Substitutions in a minibinder for a Lactobacillus helveticus protein ADP-ribosyltransferase

Target sequence: MTNKAAKIAKQWLDDADAILVTASNGLSISEGLNLFANDKKLKEVLGDLVDKYHLPNLLTALVFKYPNQLDYWRMVARVVEYYGNNYEISNYMQDIKKIIGNKSYFVWTSNIDHHFALVGLTNLFEIEGNWFEGVCSNHPAEHSVHYLASKLHEIYEKDQAGTLTEADILKAY

Starting binder: MTRVVVEDIVDPRTGRRYVIISIGDDVSPDPNTLVFESDDESEDEGTDNTVVGRFLREVLAADAR

Folding the sequences together gives this model.
């Protein structure tokens, strides 16, 4: 990447009447969320589920058809705890916000991590939704993102303590 | 491969200027685009040493001169 190209980009951004940001997996990878990676973070997040189900990456874990409901919710709670509840707004997201400044903007993303909204860029379309709303698909309109994150945190804590039961699991409507 | 593509677009009907920043693997460059790519080595995921991180820092720093 050359300093000349960055200067030209800066000039274009300064002159722009509006900025559109479209973002996919590359931004998530920069923040350390790589759906396709088989690395030690996969094991840190999913723990014993990796070996139990031979999960090669996070994407597989998210779409895998778990034979029991308890392990499905353990997976969801661990992923959301790490990438959602424990998410600290990254320098990447803050820098995107700085580049946009006070200009008219729109964000169009396939990422499901909700990070644009968390940094305050709410003029936003999440093409594939986000994992907070995906978890709420069985309880639509009745639950806020904050409620689901809190509920999943409770499930996470019981999972870590070895006390999670099926009675603790969110039920479908 | 992760790319950052920057497009400068002028609406010929209104003269309004748009910039599109596209971050991803499947972006298609056209005239008046800039392409920022990794340098053929593995990026340090979860750090500032990525093509996205370098793009953001260099654009923000361009006013510092």
């Amino acid at each position: 990447m050359t300093n000349k190209a960055a200067k030209i980009a800066k000039q274009w951004l300064d002159d722009a009447d509006a900025i559109l940001v479209t973002a996919s997996n590359g931004l998530s990878i920069s923040e350390g969320l790589n759906l396709f990676a088989n690395d030690k973070k996969l094991k840190e997040v999913l723990g014993d589920l990796v070996d139990k189900y031979h999960l090669p990456n996070l994407l597989t874990a998210l779409v895998f058809k778990y034979p029991n409901q308890l392990d499905y919710w353990r997976m969801v709670a661990r992923v959301v705890e790490y990438y959602g509840n424990n998410y600290e707004i990254s320098n990447y997201m803050q820098d995107i916000k700085k580049i946009i400044g006070n200009k008219s903007y729109f964000v169009w993303t396939s990422n499901i991590d909700h990070h644009f909204a968390l940094v305050g860029l709410t003029n936003l379309f999440e093409i594939e939704g986000n994992w907070f709303e995906g978890v709420c698909s069985n309880h639509p309109a009745e639950h806020s993102v904050h409620y689901l994150a809190s509920k999943l945190h409770e499930i996470y804590e019981k999972d870590q303590a070895g006390t999670l039961t099926e009675a603790d699991i969110l039920k479908a409507y | 491969m992760t790319r950052v593509v920057v497009e400068d677009i002028v609406d010929p009907r209104t003269g309004r200027r748009y910039v599109i920043i596209s971050i991803g693997d499947d972006v298609s460059p056209d005239p008046n685009t800039l392409v920022f790519e990794s340098d053929d080595e593995s990026e340090d995921e979860g750090t500032d040493n990525t093509v996205v991180g370098r793009f953001l820092r260099e654009v923000l720093a361009a006013d510092a001169r």

The site is a target strand, Ala18 to Ala23, and nearby helices bearing Trp12, Ile29, Tyr92 and Ile99. The starting binder pairs its second strand with that strand and lays its helix against the target's helices. All structures, and the binding verdicts drawn from them, are computed rather than measured.

Each trial alters the parent sequence, the best design so far. Substituted residues are always the binder's.

Problem: Gly24 to Asn is combined with Leu60 to Tyr. Gly24 grazes target Ser24, and Leu60 rests against target Asp95, Lys98 and Ile99. True or false: the variant is predicted to bind less tightly than the parent sequence.

Solution: True. No reliable bound structure emerges, so contacts cannot explain the loss.

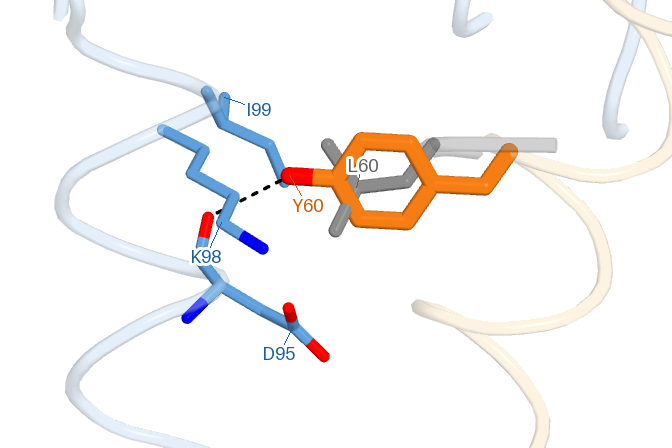
Leu60 to Tyr beside target Asp95, Lys98 and Ile99, with the old side chain gray, the new orange and target residues blue. In every panel, a dashed line is a polar contact in that particular model; the text counts only contacts that most of the models share.

Problem: Glu45 touches target Ile29 and hydrogen-bonds to target Asn34, close to the target's Asp39. Thr47 bonds through its backbone to target Tyr92. Indicate whether Glu45 to Pro with Thr47 to Ser raises, lowers or preserves predicted binding.

Solution: It raises it, and both join the parent sequence. Pro45 keeps the Ile29 contact, Ser47 keeps the backbone bond, and binder Asp48 gains a hydrogen bond to target Asn91. Removing repulsion from Asp39 and stiffening the loop may outweigh the lost Asn34 bond.

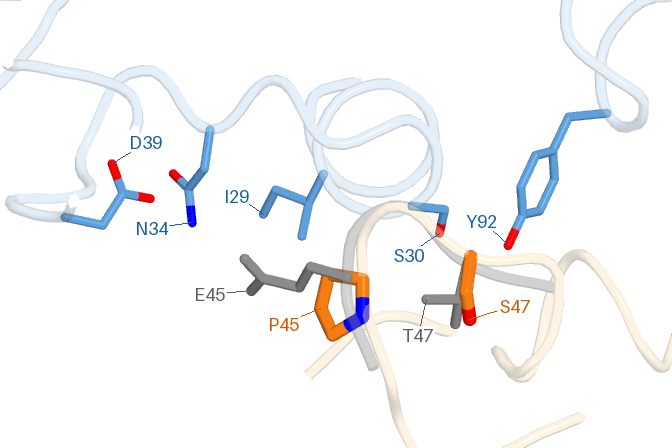
Glu45 to Pro and Thr47 to Ser, with target Ile29, Ser30, Asn34, Asp39 and Tyr92.

Problem: Ile20 lies against target Leu20, and Phe55 brushes target Ala9. Can Ile20 to Val with Phe55 to His out-bind the parent sequence?

Solution: No, it is predicted to fall far short. Val20 still meets Leu20 and His55 reaches target Met1, but binder Val52 leaves target Ser30 and Tyr92. Smaller, less hydrophobic side chains may seat the helix poorly.

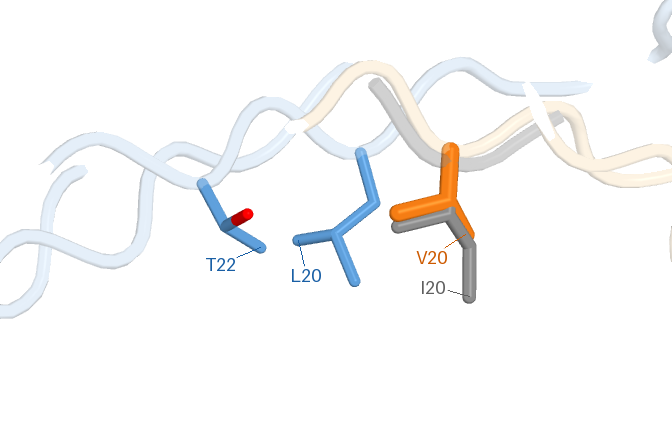
Ile20 to Val, with target Leu20 and Thr22.

Problem: Phe36 covers target Ala5 and Ala6, and Ala62 sits against target Lys7 and Lys10. Does Phe36 to Leu with Ala62 to Gln impair predicted binding?

Solution: Yes, severely. The complex cannot be modelled with confidence, so lost aromatic surface and crowding at position 62 are only guesses.

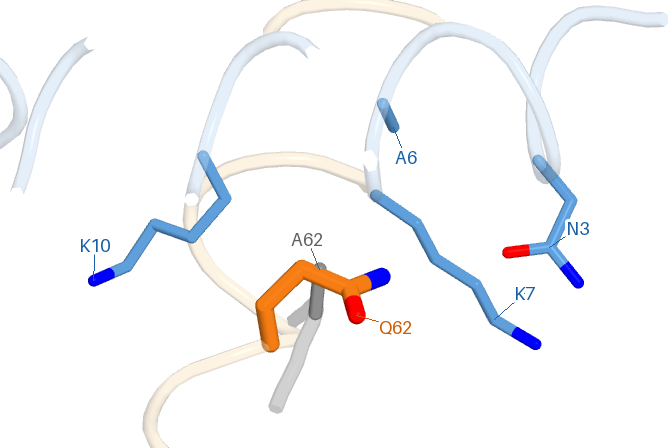
Ala62 to Gln, with target Asn3, Ala6, Lys7 and Lys10.

Problem: Arg17 makes backbone bonds to target Asp17 and Ala18, while Phe55 skims target Ala9. Is Arg17 to Met with Phe55 to Leu bad news for binding?

Solution: Yes, predicted binding suffers greatly. Met17 keeps those bonds and adds contact with target Asp15 and Ala16, while Leu55 reaches target Met1. Both replacements of Phe55 accompany large losses, hinting that its ring supports the binder's fold. Losing a positive charge near acidic residues could also matter.

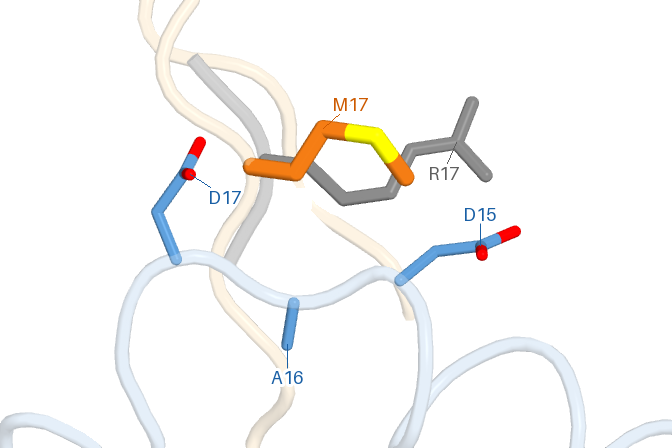
Arg17 to Met, with target Asp15, Ala16 and Asp17.

Problem: Tyr18 touches target Ala18, and Leu56 nestles among target Tyr92, Asp95 and Ile96. What happens to binding with Tyr18 to Leu and Leu56 to Phe?

Solution: Predicted binding deteriorates. Leu18 additionally reaches target Ile19, and Phe56 target Ile99, but binder Pro45 and Asp48 lose their contacts. The bulkier ring may displace the neighbouring loop.

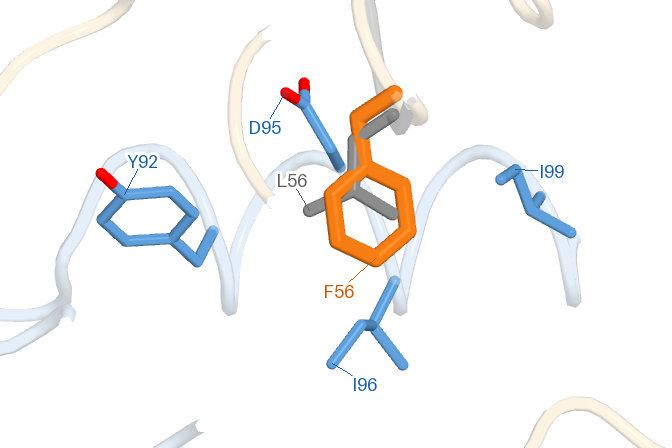
Leu56 to Phe, with target Tyr92, Asp95, Ile96 and Ile99.

Problem: Val59 contacts target Ala6, Lys10 and Ile99, and Leu60 contacts target Asp95, Lys98 and Ile99. True or false: Val59 to Met with Leu60 to Trp weakens predicted binding.

Solution: True, by a wide margin. Met59 trades Ala6 and Lys10 for target Leu13, and Trp60 hydrogen-bonds to Asp95 but leaves Ile99. Binder Leu56 and Ala62 also lose contacts, suggesting that the larger residues prop the helix away.

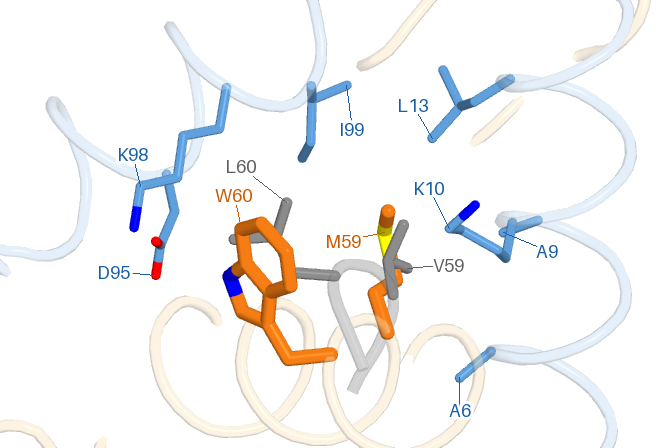
Val59 to Met and Leu60 to Trp, with target residues including Lys10, Leu13, Asp95 and Ile99.

Problem: Ser47 has a backbone bond to target Tyr92, and Glu58 lightly touches target Met1, Thr2, Asn3 and Ala6. Does Ser47 to Ala with Glu58 to Tyr raise, lower or preserve predicted binding?

Solution: It lowers it sharply. Ala47 keeps the bond and Tyr58 settles against Met1 and Ala6, but binder Pro45, Asp48 and Thr50 lose contacts. The serine hydroxyl may help shape that loop.

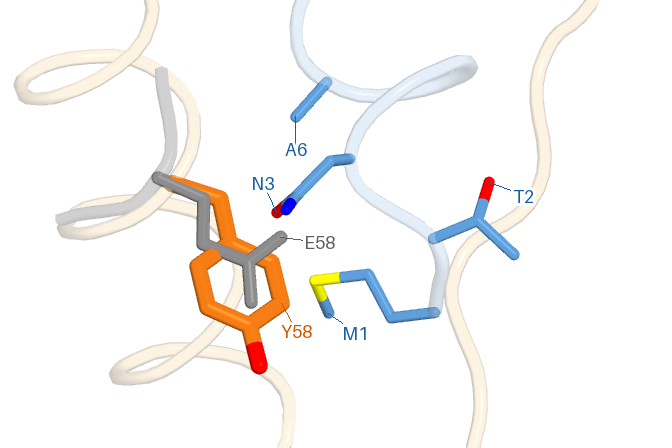
Glu58 to Tyr, with target Met1, Thr2, Asn3 and Ala6.

Problem: Ile23 pairs with the target strand and touches target Ala23 and Leu27. Leu60 meets target Asp95, Lys98 and Ile99. Can Ile23 to Val with Leu60 to Phe out-bind the parent sequence?

Solution: No, predicted binding is far weaker. Val23 exchanges Ala23 for target Gly26. Phe60 keeps leucine's partners, but binder Leu56 loses target Ile96, as it does alongside Trp60, so a ring here may disturb the helix.

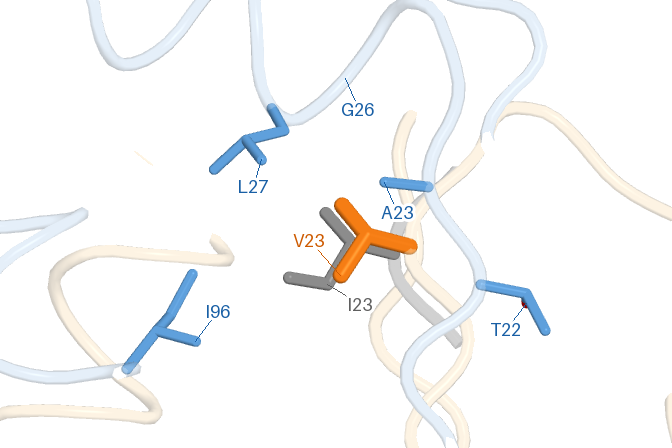
Ile23 to Val, with target Thr22, Ala23, Gly26, Leu27 and Ile96.

Problem: Gly24 and Arg57 only graze target Ser24 and Asp95, respectively. Does Gly24 to Tyr with Arg57 to His impair binding?

Solution: No, predicted binding is about level, and the parent sequence stays. Neither new residue holds a steady contact. The binder shifts, its Val6 and Asp8 leaving target Trp12 as its Thr2 bonds to target Asp17, so gains may offset losses.

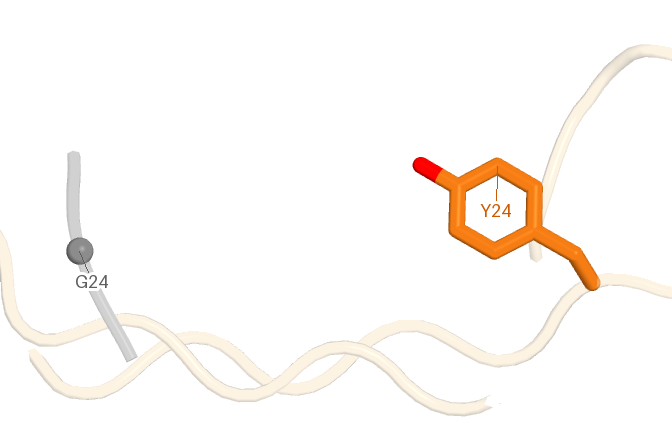
Gly24 to Tyr, with the old binder laid onto the new pose and no target residue close enough to draw.

Problem: Asn49 has no lasting target contact, while Thr50 touches target Ser30 and Tyr92 and hydrogen-bonds to the latter. Is Asn49 to Thr with Thr50 to Ser bad news for binding?

Solution: Yes, predicted binding drops steeply. Thr49 stays clear of the target. Ser50 keeps the hydrogen bond but loses the close packing, and the Asp48 bond to target Asn91 disappears. Threonine's methyl group may help anchor the loop.

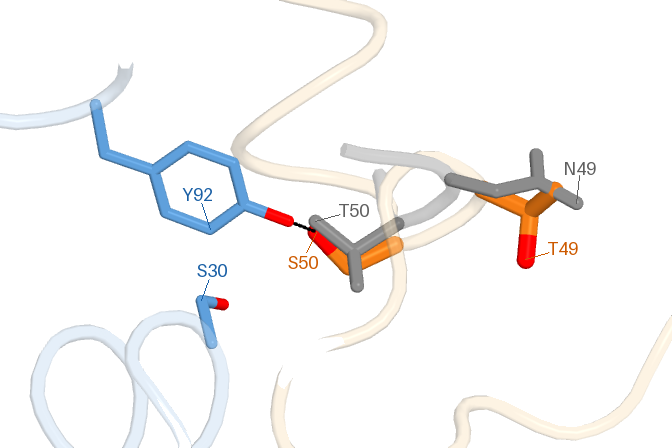
Asn49 to Thr and Thr50 to Ser, with target Ser30 and Tyr92.

Problem: Arg54 makes no steady target contact, and Leu60 lies on target Asp95, Lys98 and Ile99. What happens with Arg54 to Lys and Leu60 to Glu?

Solution: Predicted binding deteriorates. Neither new residue engages the target. Glutamate probably suits neither hydrophobic Ile99 nor negative Asp95, despite the nearby lysine.

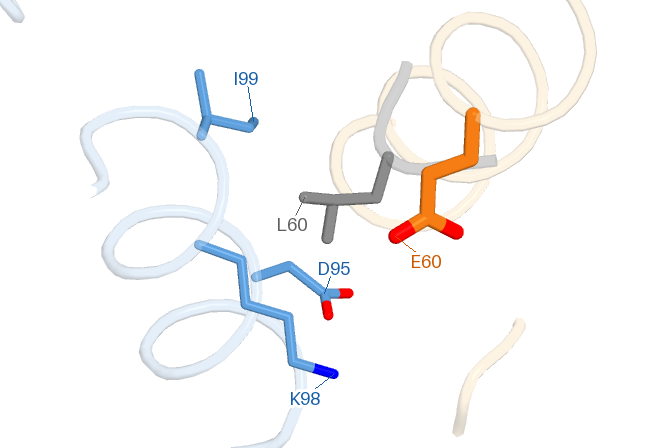
Leu60 to Glu, with target Asp95, Lys98 and Ile99.

Problem: Leu60 occupies that same patch, and Asp63 brushes target Lys7. True or false: Leu60 to Tyr with Asp63 to Leu weakens predicted binding.

Solution: True, and markedly. Tyr60 merely skims target Lys10 and Ile99, and Leu63 finds no partner. Tyrosine seems to fit poorly, and removing an acid near target lysines may add to the cost.

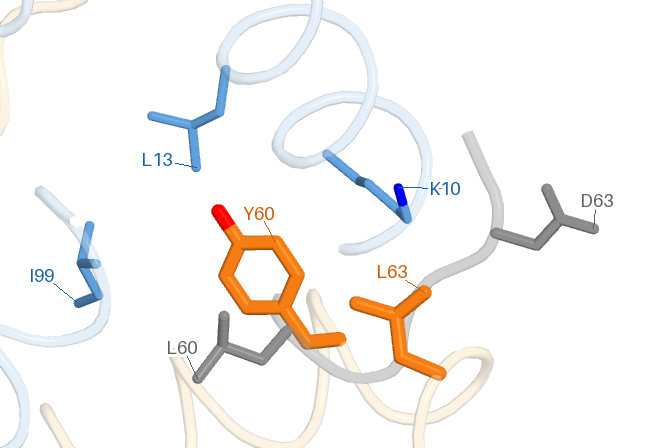
Leu60 to Tyr and Asp63 to Leu, with the old binder laid onto the new pose beside target Lys10, Leu13 and Ile99.

Problem: Gly53 grazes target Tyr92, and Leu56 contacts target Tyr92, Asp95 and Ile96. Does Gly53 to Ala with Leu56 to Asn raise, lower or preserve predicted binding?

Solution: It lowers it. Ala53 rests on Tyr92, and Asn56 bonds to that residue's backbone and reaches target Ile99, but leaves Ile96. Taken with Phe56, this suggests that the spot prefers both leucine's size and its hydrophobicity.

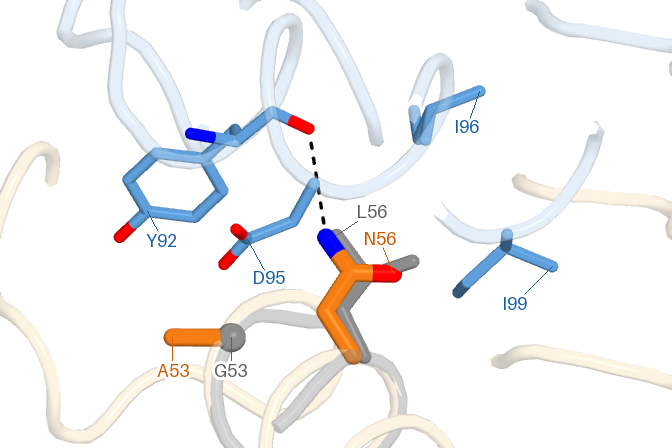
Gly53 to Ala and Leu56 to Asn, with target Tyr92, Asp95, Ile96 and Ile99.

Problem: Leu34 touches target Ile8, Ala9 and Trp12, and Val59 touches target Ala6, Lys10 and Ile99. Can Leu34 to Ile with Val59 to Ile out-bind the parent sequence?

Solution: No, it is predicted to fall far short. Both keep their partners and gain others, and binder Asp63 forms a salt bridge with Lys10. Apart from the lost Asp48 bond to target Asn91, the contacts offer no explanation.

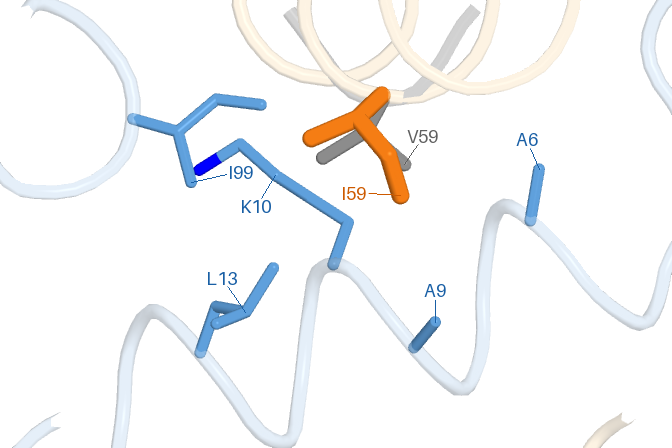
Val59 to Ile, with target Ala6, Ala9, Lys10, Leu13 and Ile99.

Problem: Thr2 touches target Gly26, and Asp40 has no steady target contact. Does Thr2 to Ile with Asp40 to Tyr impair binding?

Solution: No, predicted binding improves, and both join the parent sequence. The binder repositions so that its first strand replaces the second along the target strand. Ile2 lies against target Trp12 and Ala16 and makes backbone bonds to target Ala18 and Leu20, while Tyr40 meets target Ile29. Covering these hydrophobic spots plausibly favors the new arrangement, though neither substitution is tested alone.

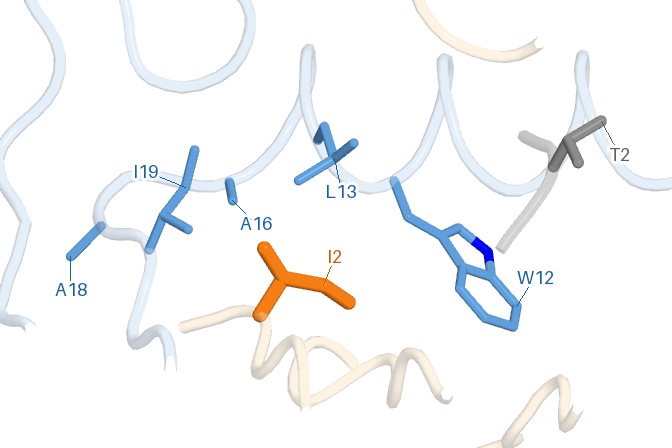
Thr2 to Ile, with the old binder laid onto the new pose beside target Trp12, Leu13, Ala16, Ala18 and Ile19.

Problem: Ile2 pairs with the target strand beside target Trp12, and Tyr40 covers target Ile29. Is Ile2 to Tyr with Tyr40 to Leu bad news for binding?

Solution: Yes, predicted binding suffers greatly. Both positions lose contact, and binder Arg17 bonds to target Asp17 again, signalling the earlier pairing. Hydrophobicity alone seems insufficient, and shape probably matters too.

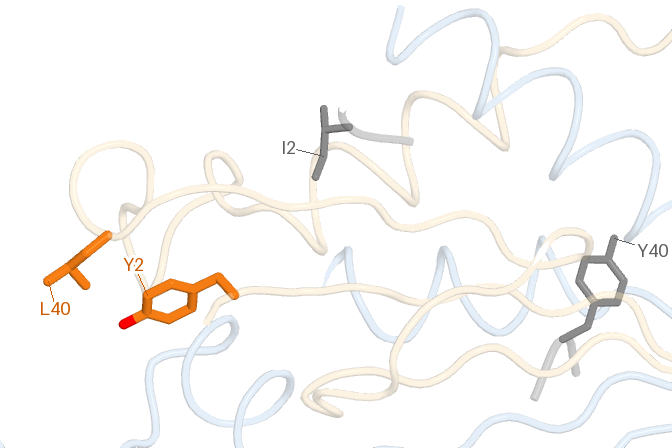
Ile2 to Tyr and Tyr40 to Leu, with the old binder laid onto the new pose and no target residue close enough to draw.

Problem: Asp8 hydrogen-bonds to target Asn25 and touches target Gly26 and Ile29, while Thr50 hydrogen-bonds to target Tyr92. What happens with Asp8 to Gln and Thr50 to Ser?

Solution: Predicted binding deteriorates. Ser50 keeps its bond, but the binder slides toward its earlier placement, with Gln8 on target Trp12. The short aspartate may help fix the strand pairing, although Ser50 also appears in an earlier loss.

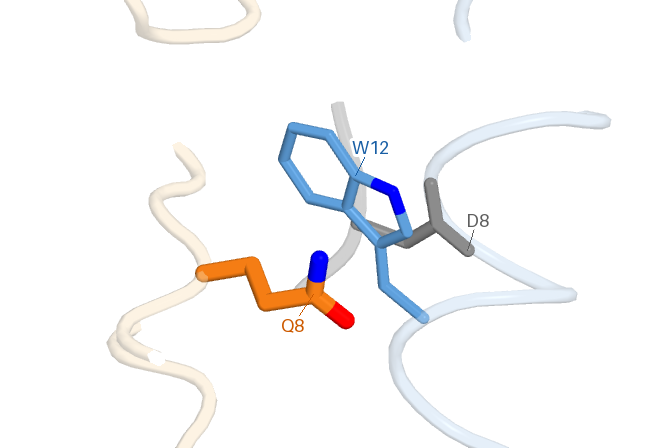
Asp8 to Gln, with the old binder laid onto the new pose beside target Trp12.

The best design carries Thr2 to Ile, Asp40 to Tyr, Glu45 to Pro and Thr47 to Ser. Its interface is modelled confidently, and it is predicted to bind far better than the start.

Final binder: MIRVVVEDIVDPRTGRRYVIISIGDDVSPDPNTLVFESDYESEDPGSDNTVVGRFLREVLAADAR

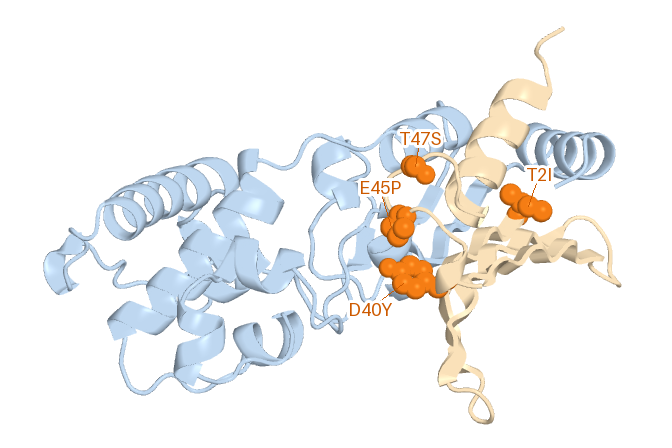
The final complex, target pale blue and binder pale orange, with side chains that differ from the start as orange spheres.

Because substitutions come in pairs, single-position preferences remain inferences. The predictions favor a binder strand whose Ile2, Val4 and Val6 pair with the target backbone from Ala18 to Ser24. They favor a branched hydrophobic residue at position 2 beside target Trp12, a short hydrogen-bonding Asp8 at target Asn25, and aromatic Tyr40 on target Ile29. Binder Ile23, Leu34 and Phe36 supply hydrophobic cover for the target's first helix.

In the loop, they favor uncharged Pro45, with Ser47 and Thr50 bonding to target Tyr92. In the helix, they favor keeping Phe55, with compact Leu56, Val59 and Leu60 against the target surface around Ile96 and Ile99. They disfavor extra bulk at those aliphatic positions, polar residues at 56 or 60, and acids near target Asp39 or Asp95.